# A minibinder against a bacterial BMC domain protein

The binder covered a surface of the target built around a short helix, the loops on either side of it and parts of the neighbouring strands. Small nonpolar side chains lay there among polar groups, charges and exposed backbone. The target was a bacterial BMC domain-containing protein, from a family known for forming microcompartment shells, and the binder was 63 residues long.

Target sequence: MPFTAAIALLEFGSIAAGIEAGDAMVKRAALAVIRTGTVQPGRYLVLVGGEVGQVEEALAAADGVAASFVVDRMFLPDPHPQLATALTGARETGEGESLGIVETDSVAAIIRAADAGLKGALVTLREIFLADGLGGKGYLLFRGPLVEVEAAVELATARAGAGLVGSRVIAQLHDEMDENLAAAGSFSARVGE

Starting binder sequence: MLNLIVVWRENDKGEYDVTLYDKDGKKYSSTYIYDTKSNLDLYLEMAESSPYIIGVIKLPKKR

This is the structural model for those sequences.
């Protein structure tokens, strides 16, 4: 079995604590990637990736300096490959079919939910949105055959747990809505078109 | 266990198409597009480390 590319994300309620935690993580572990930054509503996120053992060491280091400020977290030792495409900035080119929508109150929760749905059903992760412009919420769009979308949403909502805001399944999304979702931007920008 | 093959190419707009296939050659995902080489390279590095990825294939640039 080759090297595993684990990922983890911590959400901090304190920006100062999040910065300190990120520093502690990179000093403690040989991470393949670290990405940090502020998000609405004033949280600090730290996303790390690398070998499972190194990611675990990094998480322990963060807990050592800032555990009381962690408002949510996720750890995936074996994230689904489609999650990686979405997290690295890819956009999906498909259209039509049924749509599954899952909404959560945190970034960590929507990432956990996406992974569970992708692992349990034959769907495409059309889009994942992480906090900004959303008041700190996350949401995702699964696309695929109705039965697969229903299964993915069920698994994603179960994994989101207490972080779940809501979910919907739409059979055969109308083309007009498909176009509006694909053109997404701020509502004020869309109205001015 | 998932056993997926990453197939990618530069398209005629200078973007990068990525599609996942299963071990039997059946398309597993829709095609994803990366707008920059740097984001594609990050993904490919993660894919090469993934236990789910059994191969990475670069296709010729699309004309």
């Amino acid at each position: 079995m080759p090297f595993t590319a684990a990922i983890a994300l911590l959400e901090f309620g304190s920006i100062a604590a999040g910065i300190e935690a990120g520093d502690a993580m990179v000093k403690r572990a040989a991470l393949a990637v670290i990405r940090t930054g502020t998000v609405q509503p004033g949280r600090y996120l730290v996303l790390v990736g690398g070998e499972v053992g190194q990611v675990e060491e990094a998480l322990a280091a963060a807990d050592g300096v800032a555990a009381s400020f962690v408002v949510d977290r996720m750890f995936l030792p074996d994230p689904h490959p489609q999650l990686a495409t979405a997290l690295t900035g890819a956009r999906e080119t498909g259209e039509g079919e049924s749509l599954g929508i899952v909404e959560t109150d945190s970034v960590a929760a929507i990432i956990r939910a996406a992974d569970a749905g992708l692992k349990g059903a034959l769907v495409t992760l059309r889009e994942i949105f992480l906090a900004d412009g959303l008041g700190g919420k996350g949401y995702l769009l699964f696309r695929g055959p109705l039965v697969e979308v229903e299964a993915a949403v069920e698994l994603a909502t179960a994994r989101a747990g207490a972080g779940l805001v809501g979910s919907r399944v739409i059979a055969q999304l109308h083309d007009e809505m498909d176009e509006n979702l694909a053109a997404a931007g701020s509502f004020s920008a869309r109205v001015g078109e | 266990m998932l056993n997926l093959i990453v197939v990618w190419r530069e398209n005629d707009k200078g973007e990068y198409d990525v599609t996942l296939y299963d071990k039997d050659g059946k398309k597993y995902s829709s095609t994803y597009i990366y707008d920059t080489k740097s984001n594609l390279d990050l993904y490919l590095e993660m894919a090469e480390s993934s236990p789910y990825i059994i191969g990475v294939i670069k296709l010729p640039k699309k004309r």

None of these binders was made or assayed; all structures and outcomes were computed.

At the start, binder T31 and I33 paired backbone to backbone with target T93 and R91, while binder E15 and D35 formed salt bridges with R91. The binder's first helix lay against target A84, T85 and T88. Each round altered the running best, initially this design, and was compared with it.

## Round 1: P51E

P51E, in the loop after the binder's first helix, was predicted to strengthen binding. The proline had only grazed target T4, whereas the glutamate made a backbone hydrogen bond to target D78. It also brought a negative charge near that aspartate, so charge pairing did not explain the gain. More plausibly, removing proline freed the backbone and supplied an amide hydrogen. The change was carried forward.

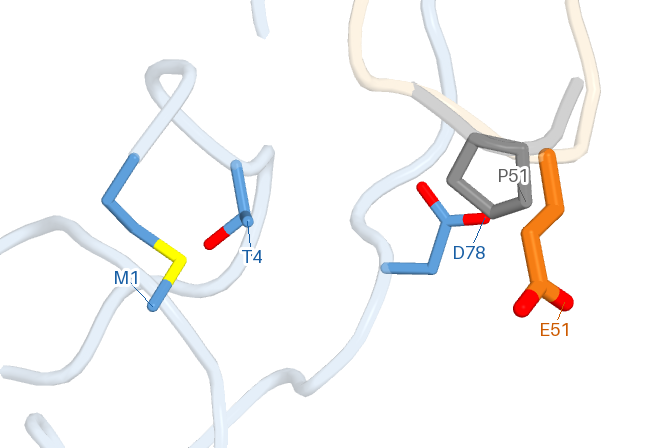
P51E beside target M1, T4 and D78, with the old side chain in gray, the new one in orange and target residues in blue. Each close-up shows one of several predicted models, with close polar atoms joined by dashes; a bond that most other predictions lack is treated as absent in the text.

## Round 2: S29A and L42F

Together, S29A in a binder loop and L42F in the first helix were predicted to weaken binding greatly. S29 had rested against target Q82, and L42 against target T88, but the variant could not be placed reliably on the target. Either the lost hydroxyl or the added bulk might have been responsible, and neither change was kept.

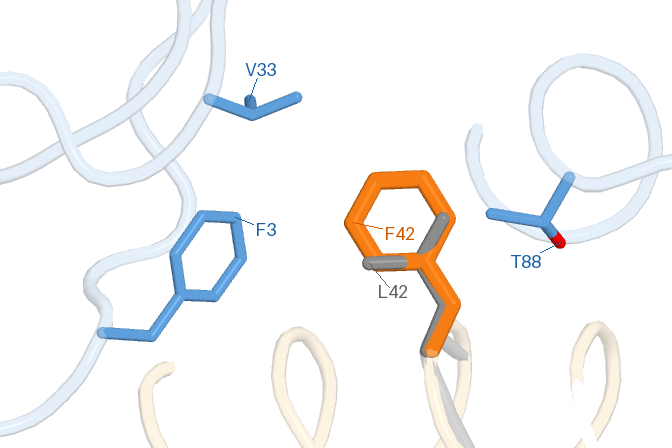
L42F near target F3, V33 and T88, with the variant laid onto the earlier design's pose.

## Round 3: Y28F

The loop change Y28F was predicted to weaken binding sharply. The binder's tyrosine had hydrogen-bonded to target H80, and with phenylalanine no dependable bound arrangement emerged. Since only a hydroxyl had been removed, this site appeared to disfavor a wholly nonpolar ring. Tyrosine stayed.

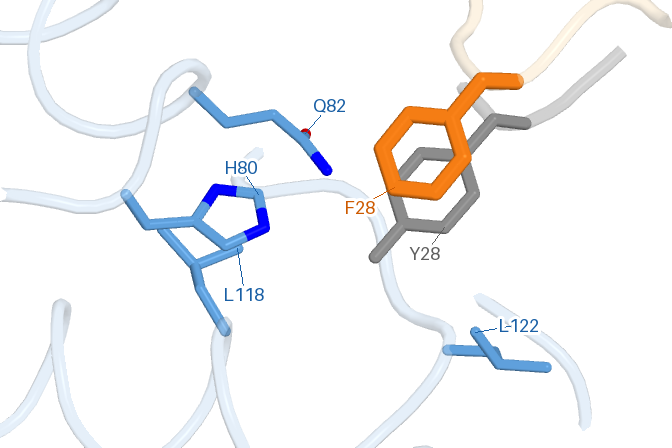
Y28F among target H80, Q82, L118 and L122.

## Round 4: Y32M

A large weakening of binding was predicted for Y32M, in the binder's third strand. Y32 had packed against target Q82, T85, A90 and E92 and hydrogen-bonded to Q82 and the backbone of L125. With methionine, the binder's placement became uncertain. A flexible chain probably could not replace a flat ring with a polar tip, and the change was dropped.

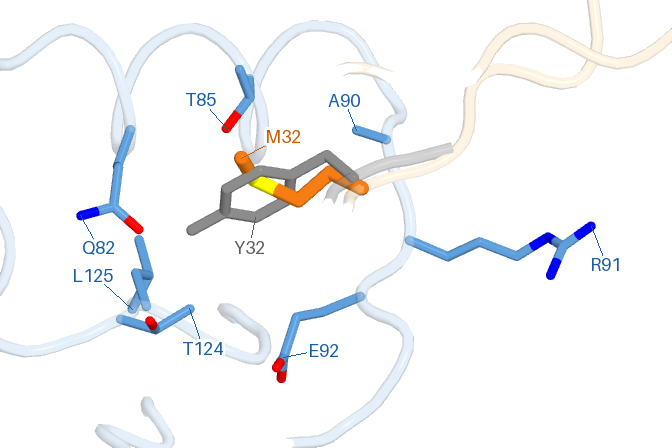
Y32M with target Q82, T85, A90, E92 and L125.

## Round 5: M46F

M46F, in the binder's first helix, was predicted to strengthen binding. Methionine had leaned on target A84. Phenylalanine kept that contact, reached target F3, A5, P79 and P81, and made a backbone hydrogen bond with F3. Elsewhere, binder Y28 settled against target H80, and binder Y43 hydrogen-bonded to the backbone of target P81.

The broad ring seemed to suit this nonpolar patch, where small side chains left room for it. This variant became the running best.

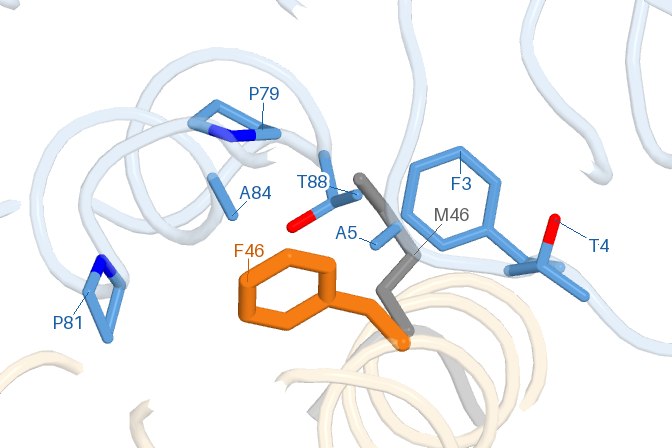
M46F among target F3, A5, P79, P81 and A84.

## Round 6: Y32F

Y32F, in the third strand, was predicted to weaken binding severely. The ring still lay against target Q82, T85, A90 and E92, and even added T124, but the hydrogen bonds to Q82 and the L125 backbone were gone. Together with the methionine result, this suggested that packing alone was insufficient and that the site needed the hydroxyl. Y32 was retained.

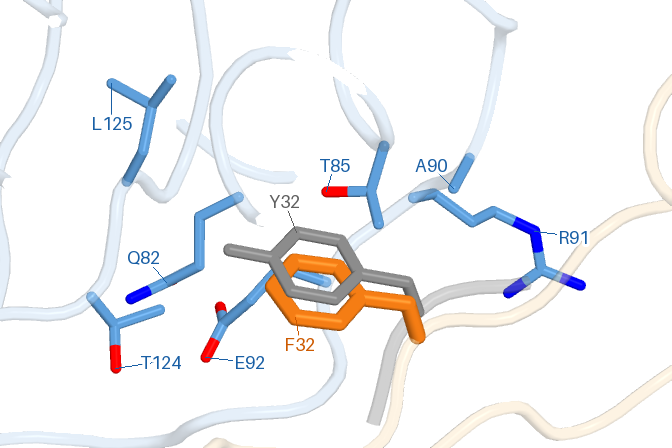
Y32F with target Q82, T85, A90, E92, T124 and L125.

## Round 7: L42I

Predicted binding was essentially unchanged by L42I in the first helix. In the running best, the binder's leucine only brushed target F3, R35 and T88, while isoleucine packed against T88. Rearranging a nonpolar side chain of the same size apparently mattered little, so leucine remained.

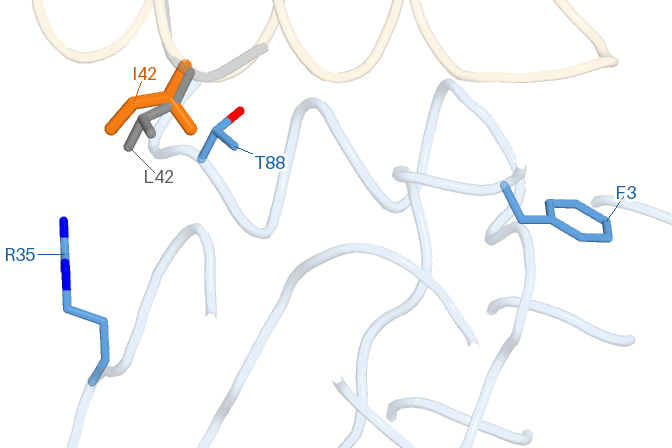
L42I near target F3, R35 and T88.

## Round 8: Y43F

For Y43F, also in the first helix, the prediction was stronger binding. The ring stayed against target A84 and T85 but gave up its hydrogen bond to the P81 backbone. Further along, binder S49 gained a hydrogen bond to target T4.

The contacts did not fully explain the gain. A hydroxyl must shed water to enter an interface, and this one may not have repaid that cost. The change joined the running best.

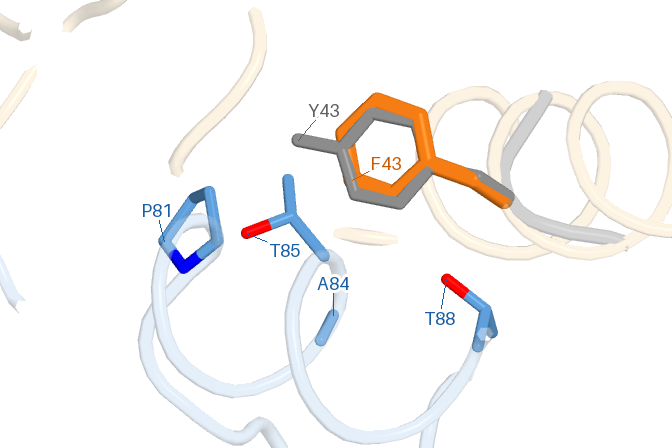
Y43F beside target P81, A84, T85 and T88.

## Round 9: Y28H

Y28H, in the loop before the third strand, left predicted binding about the same. Tyrosine had hydrogen-bonded to target H80 and packed against H80 and L122; histidine made only glancing contact with these and Q82. Meanwhile, binder S30 gained packing and a backbone hydrogen bond with target T124, which may have compensated.

The bond to H80 therefore seemed dispensable, and its loss alone could not explain the Y28F result. Some polarity in the ring may have been what mattered. Tyrosine was kept.

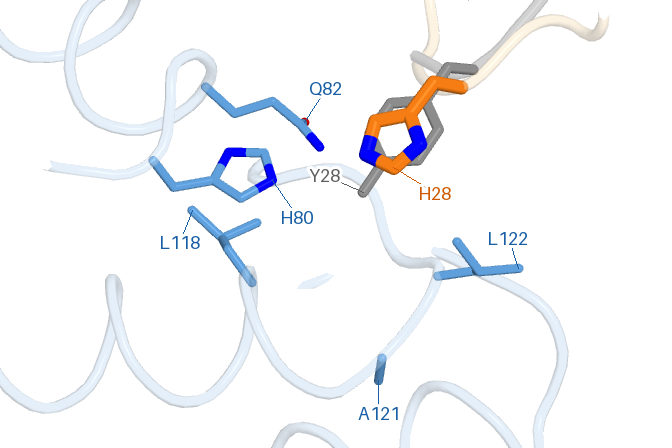
Y28H near target H80, Q82 and L122.

## Round 10: Y34R

Binding was predicted to weaken drastically with Y34R, in the third strand. The binder's tyrosine had lain along target T88, G89 and A90, hydrogen-bonding to T88 and the backbone of T85. The arginine variant had no trustworthy docked position. A flexible, charged chain was probably a poor substitute on this uncharged patch, particularly with target R91 nearby. The change was discarded.

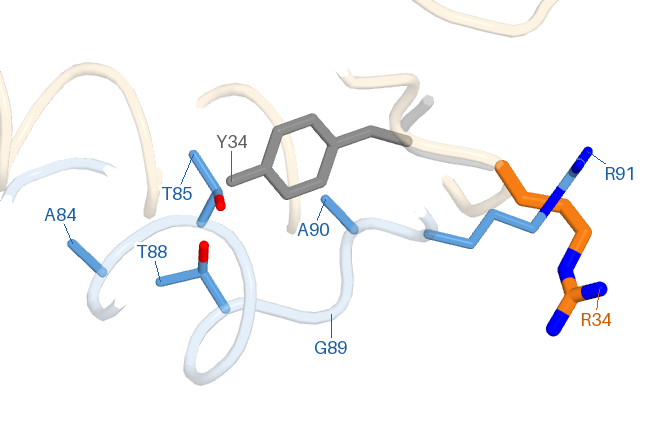
Y34R near target T85, T88, G89, A90 and R91, with the variant laid onto the earlier design's pose.

## Round 11: E45F and S49G

E45F and S49G, both in the first helix, were jointly predicted to strengthen binding. Glutamate had scarcely reached target A32, whereas phenylalanine packed against target F3, A32 and G50. Serine had touched target T4 and A5 and hydrogen-bonded to T4; glycine instead paired its backbone with that of A5.

Binder L42 also gained contact with target A32, and binder F46 with target I7 and G49. Binder L2 and Y28 lost their packing on target H80, as did binder L4 on target P81. The added ring and missing side chain may have seated the helix more closely, though their contributions could not be separated. Both were carried forward.

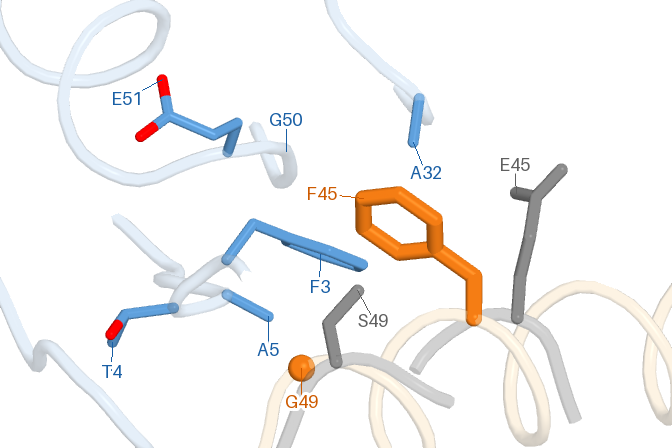
E45F and S49G beside target F3, T4, A5, A32 and G50.

## Round 12: F45Y

F45Y, in the same helix, made no appreciable difference to predicted binding. Tyrosine preserved the packing on target F3, A32 and G50 and added a hydrogen bond to the backbone of target E51. Binder F46 gained target V33 but lost A84, and binder L42 lost target A32. These shifts may have cancelled out, and phenylalanine stayed.

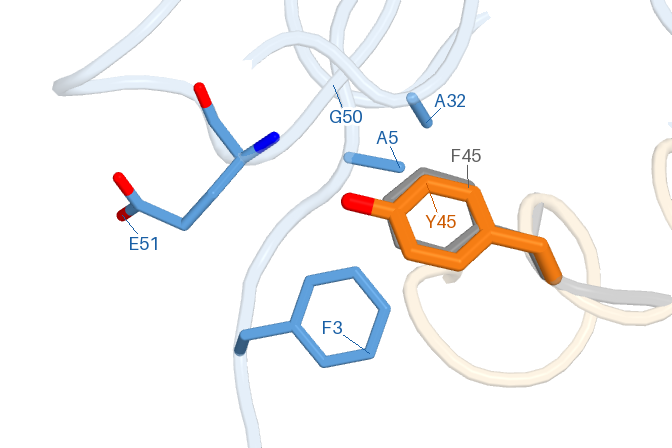
F45Y with target F3, A32, G50 and E51.

## Round 13: S29Q

The loop change S29Q was predicted to weaken binding considerably. Like serine, glutamine touched target Q82, and it added packing and a hydrogen bond with target T124. However, binder Y32 lost its packing on Q82 and its bond to the target's L125 backbone, while binder Y34 lost its bond to the target's T85 backbone. The longer side chain seemed to have dislodged both tyrosines, so serine was retained.

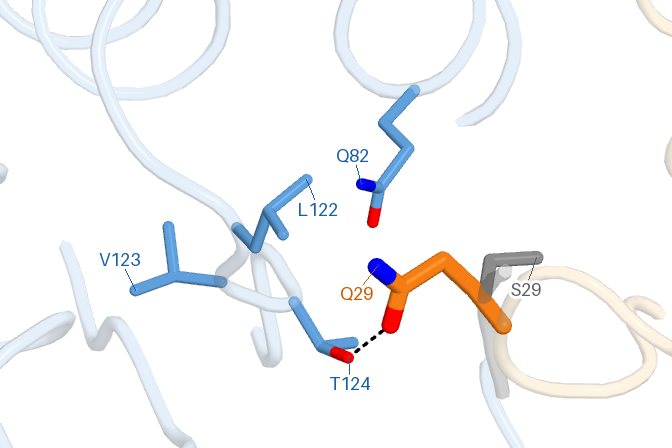
S29Q near target Q82, L122, V123 and T124.

## Round 14: L4I

Much weaker binding was predicted for L4I, in the binder's first strand. Leucine had hardly reached target P81, while isoleucine packed against H80 and P81. Binder F43, F46 and E51 gained contact with target P81, V33 and D78, respectively. Yet binder Y52 lost its packing on P81, and binder Y34 its bond to the target's T85 backbone. Branching nearer the backbone may have shifted the binder, though the contacts did not clearly explain so large a loss. Leucine was kept.

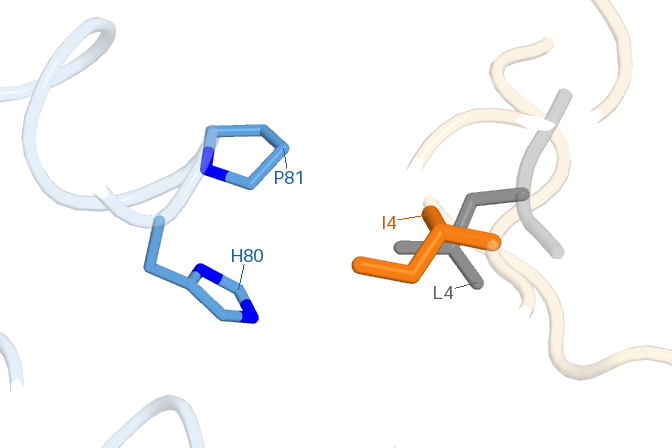
L4I beside target H80 and P81.

## Round 15: L42F

On its own, L42F in the first helix was predicted to weaken binding substantially. Leucine now packed against target A32, V33 and T88; phenylalanine kept V33 and T88 but lost A32, while binder E51 gained contact with target D78. Since isoleucine had been tolerated, the ring was probably too bulky. L42F might thus have accounted for round 2, although the background differed and S29A was never tried alone. The change was not adopted.

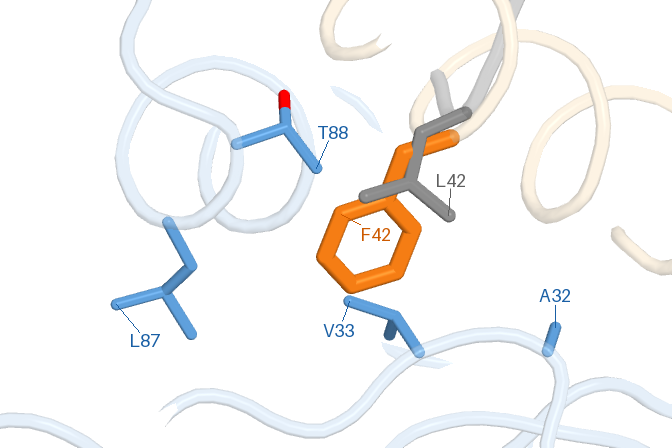
L42F among target A32, V33, L87 and T88.

## The final design

The best design came from round 11 and carried Y43F, E45F, M46F, S49G and P51E. It was predicted to bind far more strongly than the starting binder, with a confidently modelled interface.

Final binder sequence: MLNLIVVWRENDKGEYDVTLYDKDGKKYSSTYIYDTKSNLDLFLFFAEGSEYIIGVIKLPKKR

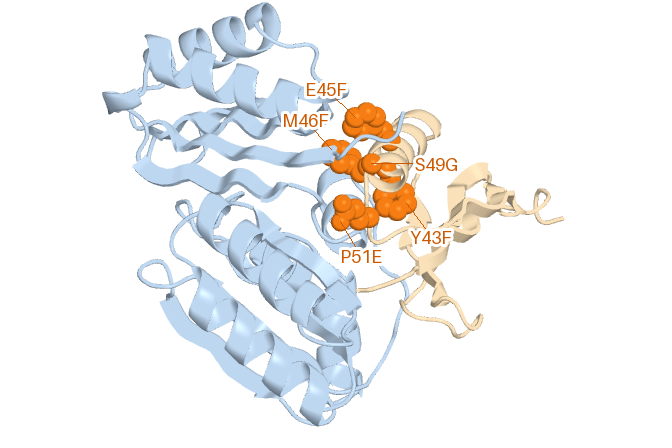
The final complex, with the target in pale blue, the binder in pale orange and side chains that differ from the start as orange spheres.

## What the target wanted

The predictions favored tyrosines at binder positions 32 and 34, combining ring packing with hydrogen bonds to target Q82 and L125, and to T85 and T88, respectively. Around them, the backbone pairing with target R91 and T93 and the salt bridges to R91 persisted, though those binder residues were never varied.

Along the binder's helix, the predictions favored phenylalanine at 43 and 46, against the patch around target A5, A84 and T85. They also favored an aromatic ring at 45 combined with glycine at 49, and glutamate over proline at 51. Position 42 suited leucine or isoleucine, and position 28 a ring with a polar group.

The changes to avoid, by these predictions, were phenylalanine at 28 or 42, loss of the hydroxyl at 32, arginine at 34, glutamine at 29 and isoleucine at 4. New contacts brought no predicted benefit when they came at the expense of the hydrogen bonds made by binder Y32 or Y34.